The starting design is a 94-residue helical minibinder that rests its second and fourth helices against the Act minimal PKS acyl carrier protein from Pseudonocardiaceae.

Target: MSTLTITALKDILRSAAGEDDGVDLDAEILDTPFTELGYDSLALLETAARIAREYGVTLSDDDVDQIDTPRELLDRVNAAARA

Starting design: SETEARIAREIRELFPDSPEMQELLFKILRLVRLHARKRGMTPEDIDDVAQEAFAEMIRYLRRNPGLRVENPRHRRRLFQEAMRVLEDYARRLS

Co-folded model of the target and the binder:
Amino acid sequence: MSTLTITALKDILRSAAGEDDGVDLDAEILDTPFTELGYDSLALLETAARIAREYGVTLSDDDVDQIDTPRELLDRVNAAARA
Amino acid sequence: SETEARIAREIRELFPDSPEMQELLFKILRLVRLHARKRGMTPEDIDDVAQEAFAEMIRYLRRNPGLRVENPRHRRRLFQEAMRVLEDYARRLS
């Protein structure tokens, strides 16, 4: 099982929500809340589903609701993968 | 709940040939209920707003027959309609 990196997460985010003009995922985004990046809860739920398929890590709806930033998502996914 | 079960049956009956549309509608309603719960709405109000959001999504789909489930922007538009129903409902309760 691979570690989810910020680079891989950015790729998933681009595909899950469709890339909006003006959202700069190439910038440093680790601590920027997803809402400020233009990602709503549907996009996050779809991102979580893709992570489950590719990394074998399942996030509950409550887990996804508690996550505000990309850093928090990476930390949660990578902690869960350490089984 | 009985309301969730009834809506689920209607979704399957309305879109028997599109598991993708069914899944999208289920996801959106799950999110509407989550957000309603976070606002402290009662179970009765949560059921009511889920029914209203479902009805509005169906009306939106009929007005927009070109909506493509695989298009993320189209999925977002449908979700926004459901969330607008929740926001309007919450405002009426206050």

The binder's Lys27, Leu31 and Phe79 gather around a hydrophobic patch formed by target Leu42 and Leu45. Nearby, binder Arg30, Lys38 and Arg75 form salt bridges with target Asp61, Asp65 and Glu46, respectively, while binder His35 and Arg76 hydrogen-bond to target Ser41 and the backbone of Ala17. All structures and outcomes described here are computed, and none has been checked by experiment. Each round makes swaps in the working design, the best binder so far, and is compared with it.

In round 1, L31N/P72Y/R75N is predicted to weaken binding greatly, and no reliable pose emerges. Binder Leu31 lay against target Ser41, Leu42 and Leu45, a mostly nonpolar site ill suited to asparagine. Asn75 cannot replace the salt bridge to target Glu46, and Tyr72 adds bulk beside target Gly18. Any of these could contribute.

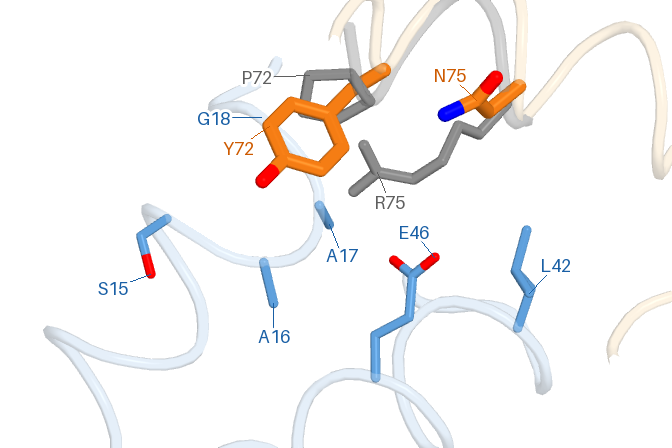
P72Y and R75N laid onto the earlier pose near target Gly18 and Glu46, with old side chains in gray, new ones in orange and target residues in blue. In every panel, a dashed line is a polar contact in that particular model; only those that persist from model to model count as bonds in the text.

Round 2, R30P/L34F/R76I, also brings a large predicted weakening, with no dependable placement. It removes the arginines that bonded to target Asp61 and the Ala17 backbone, and enlarges the side chain resting on target Asp65. Proline may additionally distort binder helix 2.

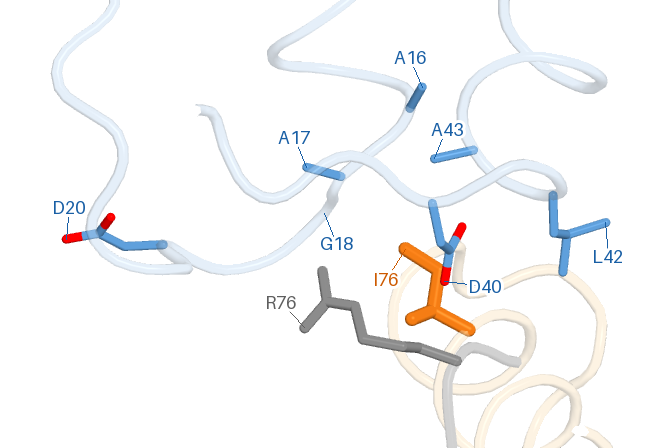
R76I near target Ala17, Gly18 and Asp40.

L31F/R73I, in round 3, is predicted to weaken binding severely and leaves the pose uncertain. Binder Arg73 only grazed target Asp20, so suspicion falls mainly on Phe31, whose ring may be too large for the space against target Ser41, Leu42 and Leu45.

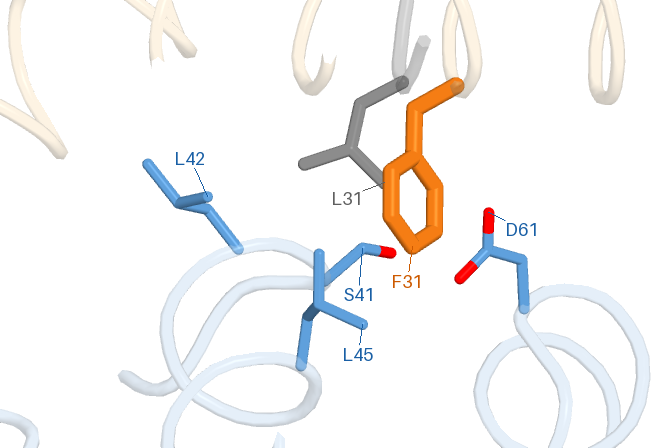
L31F beside target Ser41, Leu42 and Leu45.

Round 4 introduces L24F/K27R and is predicted to weaken binding. Binder Phe24 rests on target Leu42, which the leucine hardly reached. Arg27 retains the lysine's contacts with target Leu42 and Leu45 and adds a salt bridge to Glu46. These apparent gains do not explain the outcome.

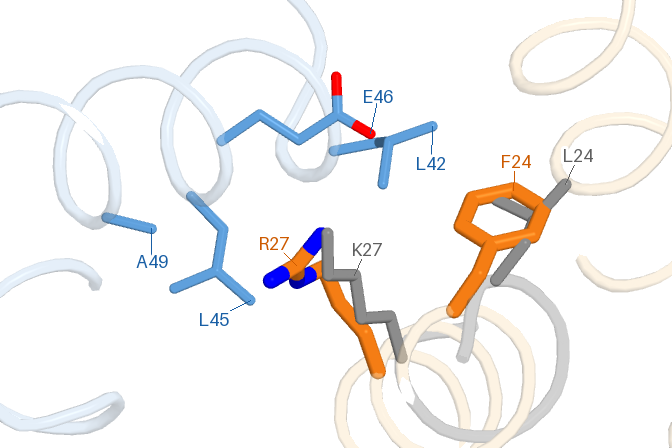
L24F and K27R near target Leu42, Leu45 and Glu46.

With R75F/F79V in round 5, predicted binding weakens sharply and the binder finds no clear position. Phe75 cannot pair with target Glu46 as arginine did, and Val79 is probably too short to replace the ring that covered target Asp40 and Leu42.

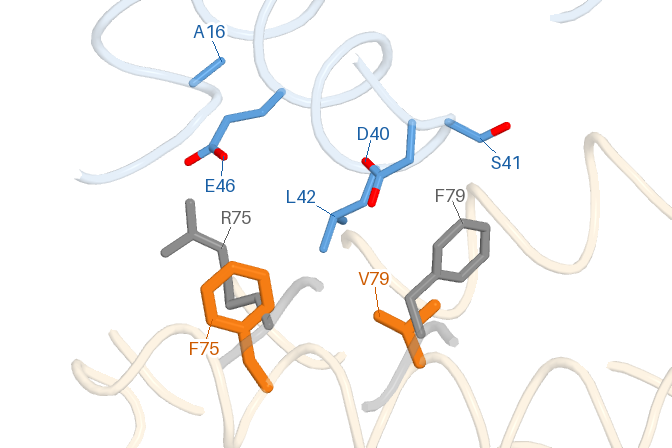
R75F and F79V near target Asp40, Leu42 and Glu46.

Round 6, L34R/R73S, leaves predicted binding essentially unchanged. Where binder Leu34 leaned on target Asp65, arginine lies against Asp61 and forms salt bridges with Asp62 and Asp65. Such exposed charge pairs may barely repay the cost of displacing water. Binder Ser73 remains peripheral, and neither swap is kept.

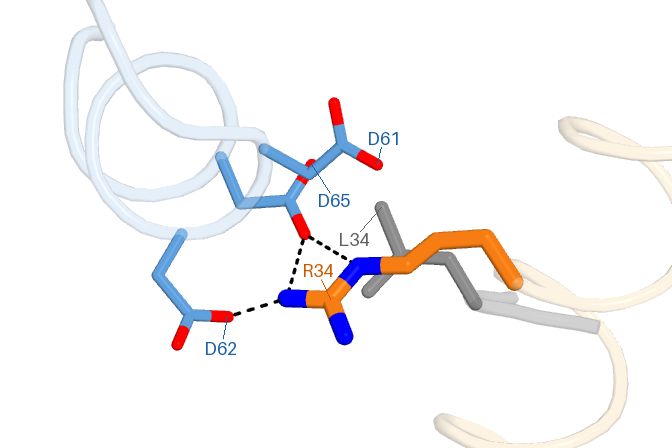
L34R among target Asp61, Asp62 and Asp65.

K27P/R30D is predicted to weaken binding in round 7, where the model gives no trustworthy pose. Proline replaces a long side chain lying across target Leu42 and Leu45 and may kink binder helix 2. Asp30 would face target Asp61 with a like charge, turning attraction into repulsion.

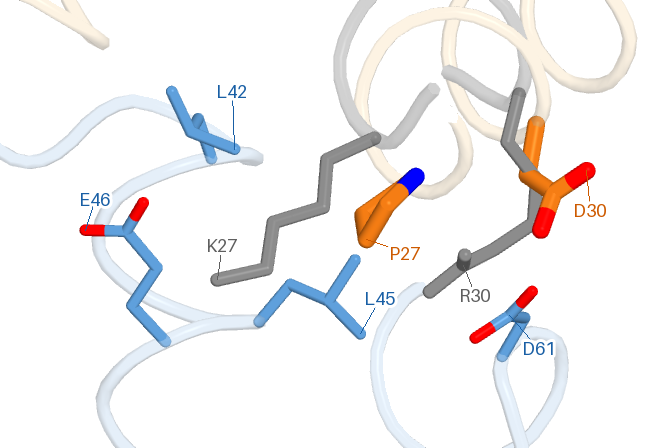
K27P and R30D near target Leu42, Leu45 and Asp61.

In round 8, K27L/F79Y makes little difference to predicted binding. Binder Leu27 trades target Leu42 for Glu46 while staying on Leu45, and Tyr79 preserves the contacts with target Asp40 and Leu42. Gains elsewhere include a salt bridge from binder Glu23 to target Arg53. However, binder His35 loses its hydrogen bond and Leu34 leaves target Asp65, so the effects may cancel. The starting sequence remains the working design.

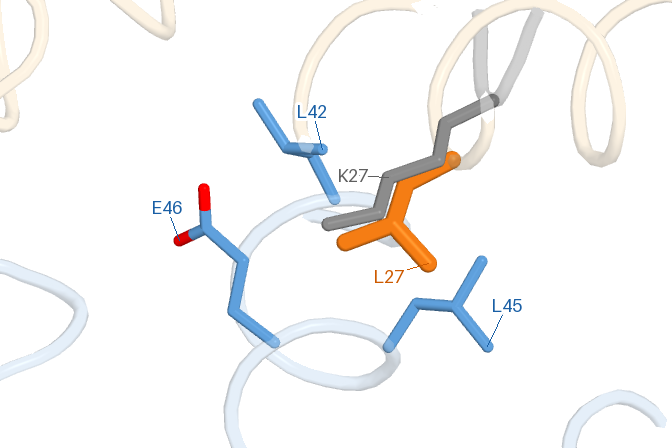
K27L beside target Leu42, Leu45 and Glu46.

Round 9 tests R30F/R75L, which is predicted to weaken binding and yields no settled pose. Both swaps put nonpolar side chains beside target acids, Asp61 and Glu46, probably depriving those carboxylates of a partner while offering little in return.

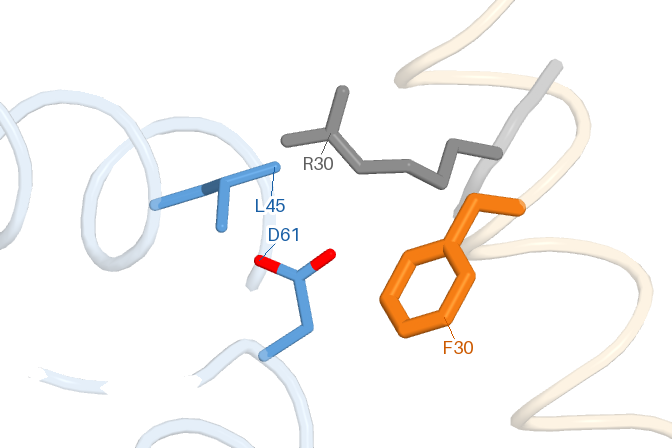
R30F near target Leu45 and Asp61.

A large predicted weakening follows K38R/R76K/F79T in round 10, again without a reliable pose. The basic swaps preserve charge but alter reach and bonding geometry toward target Asp65 and the Ala17 backbone. Thr79 is the most drastic change, removing the ring over target Leu42, although its share cannot be separated.

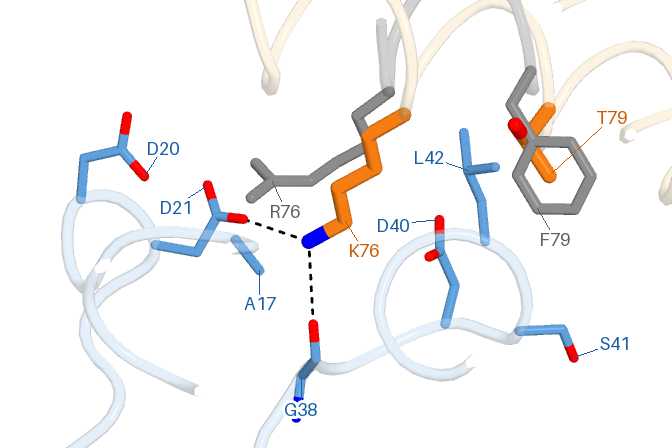
R76K and F79T near target Ala17, Asp40 and Leu42.

Round 11, H35L/R76F, is predicted to weaken binding substantially, and the placement is unresolved. Neither new side chain can form hydrogen bonds, so the links to target Ser41 and the Ala17 backbone cannot persist. Those links may help to orient the binder's helices.

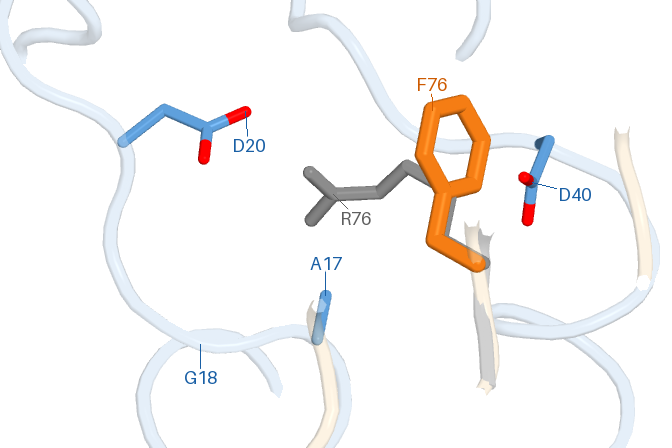
R76F laid onto the earlier pose near target Ala17, Asp20 and Asp40.

For R73K/F79W in round 12, the prediction is weaker binding. Binder Lys73 gains a salt bridge to target Asp20, and Trp79 meets target Asp40 and Leu42 as phenylalanine did. The contacts offer no clear cause, though the larger indole may fit less comfortably.

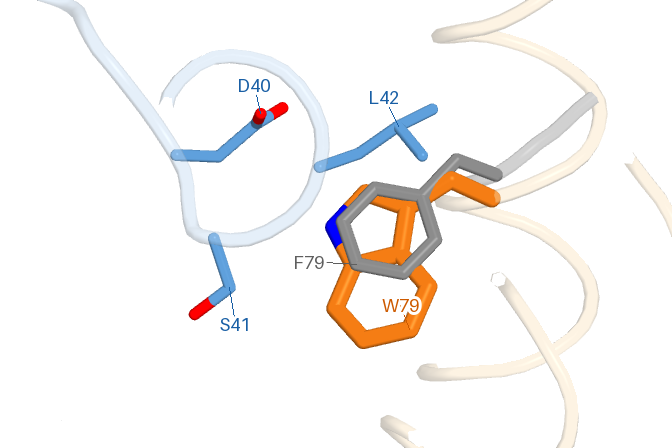
F79W beside target Asp40, Ser41 and Leu42.

Round 13 introduces T3V/L24I/K27I, which is predicted to strengthen binding greatly. Binder Ile24 lies against target Leu42 and Glu46, where leucine only brushed Leu42. Ile27 shifts the lysine's footprint from target Leu42 and Leu45 to Leu45 and Glu46. Binder Glu23 now pairs with target Arg53, and binder Arg75 settles against target Glu46.

Compact, branched side chains plausibly fit this patch well. Val3 makes no lasting target contact, and Leu27 gave similar contacts in round 8 without a net gain, so no single swap can take the credit. All three enter the working design.

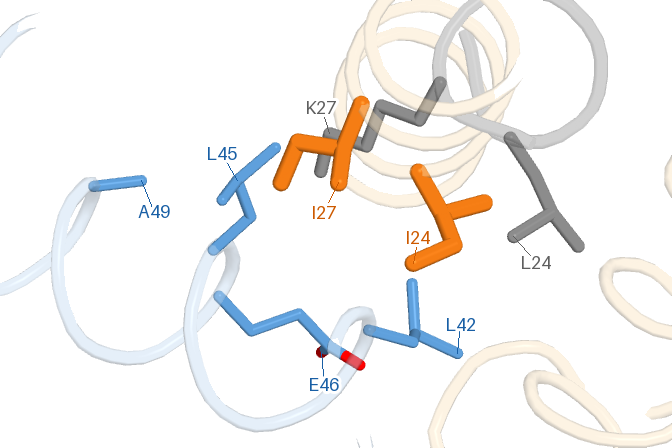
L24I and K27I against target Leu42, Leu45, Glu46 and Ala49.

In round 14, I24L/D48E/Q80R is predicted to weaken binding greatly. The restored binder Leu24 only skims target Leu42 and Glu46, and binder Arg76 loses its hydrogen bond to the target Ala17 backbone. Binder positions 48 and 80 have no consistent target contact before or after. This suggests that isoleucine's shape matters at position 24, although the other swaps could act indirectly.

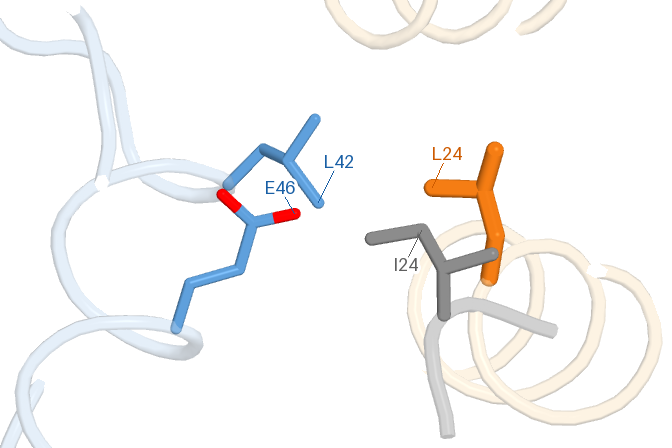
I24L beside target Leu42 and Glu46.

L31A/P72A, in round 15, is predicted to strengthen binding. Binder Ala31 only lightly touches target Ser41 and Leu45, and Ala72 loosens the proline's contact with target Ala17 and Gly18. Meanwhile, binder Ile27 reaches target Ala49, and binder Arg30 lies on target Leu45 and hydrogen-bonds to the Leu59 backbone. Binder Lys38 gives up its salt bridge to target Asp65.

The smaller side chains may let helix 2 seat more favorably, which would also fit the predicted losses with Asn31 and Phe31. Both swaps are carried forward.

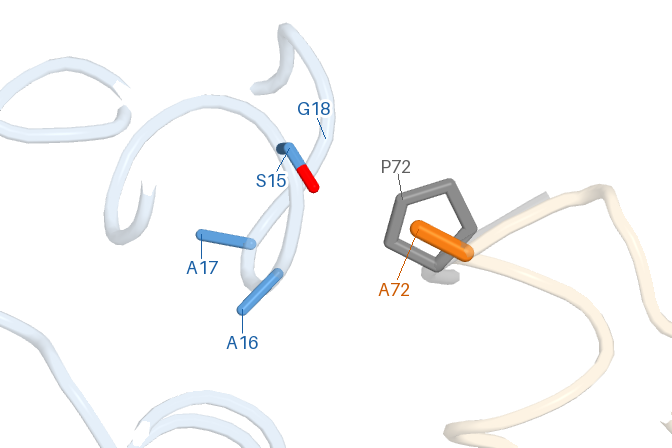
P72A near target Ala16, Ala17 and Gly18.

Round 16, R30W/R75E/F79L, produces a steep predicted weakening and no credible pose. Tryptophan cannot reproduce binder Arg30's combined bonding to target Asp61 and the Leu59 backbone. Glu75 would repel target Glu46, and Leu79 offers target Leu42 a smaller surface than the ring did.

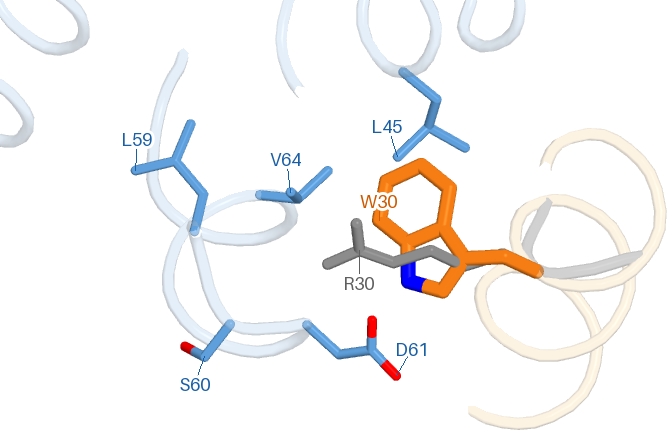
R30W laid onto the earlier pose near target Leu45, Leu59 and Asp61.

Round 17 makes the swaps E23K/R30K/R37T and is predicted to weaken binding greatly. Binder Lys23 puts a positive charge near target Arg53, replacing a salt bridge. Lys30 keeps target Leu45 and Asp61 but misses the Leu59 backbone, and Thr37 abandons arginine's salt bridges to target Asp62 and Asp65. Binder Ile27 also leaves target Ala49. The restored pairing of binder Lys38 with target Asp65 apparently does not compensate.

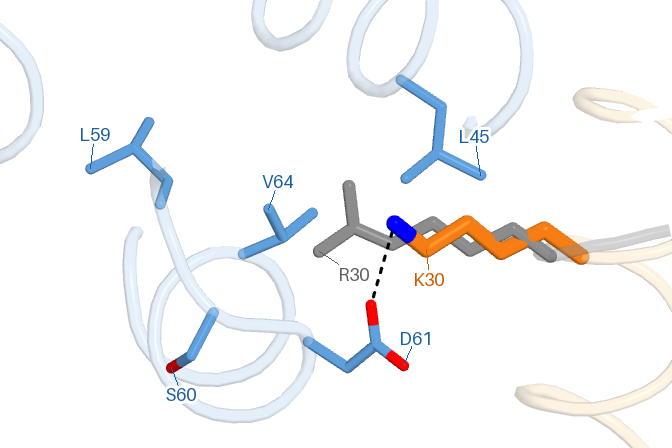
R30K near target Leu45, Leu59 and Asp61.

The best design overall is the one from round 15, carrying T3V/L24I/K27I/L31A/P72A. It is predicted to bind much more strongly than the start, and its interface is modelled with confidence.

Final design: SEVEARIAREIRELFPDSPEMQEILFIILRAVRLHARKRGMTPEDIDDVAQEAFAEMIRYLRRNPGLRVENARHRRRLFQEAMRVLEDYARRLS

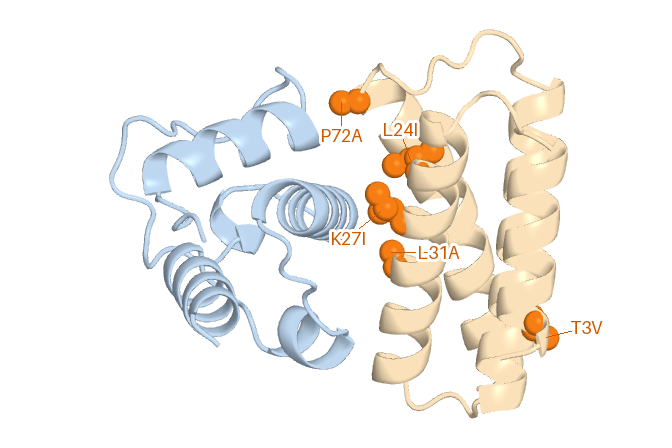
The whole final complex, with the target in pale blue, the binder in pale orange and side chains that differ from the start as orange spheres.

For this target, the predictions favor a closely fitted nonpolar center with complementary charges around it, though every swap was assessed alongside others. Binder Ile24 and Ile27 cover the target surface spanning Leu45, Glu46 and Ala49, and binder Phe79 covers target Leu42, with tyrosine apparently tolerated. Alanine is favored at binder positions 31 and 72. Binder Leu34 lies along target Asp61, Val64 and Asp65, where arginine offered no net gain, and binder Lys38 also rests on Asp65.

Around that center, the modelled interface relies on binder arginines: Arg30 for target Asp61 and the Leu59 backbone, Arg37 for Asp62 and Asp65, Arg75 for Glu46, and Arg76 for Asp40 and the Ala17 backbone. Binder Glu23 complements target Arg53, and binder His35 supplies a hydrogen bond to target Ser41. The predictions argue against replacing those arginines, facing like charges, placing proline in helix 2, adding bulk at binder position 31 or 72, and exchanging the ring at position 79 for a small side chain or tryptophan.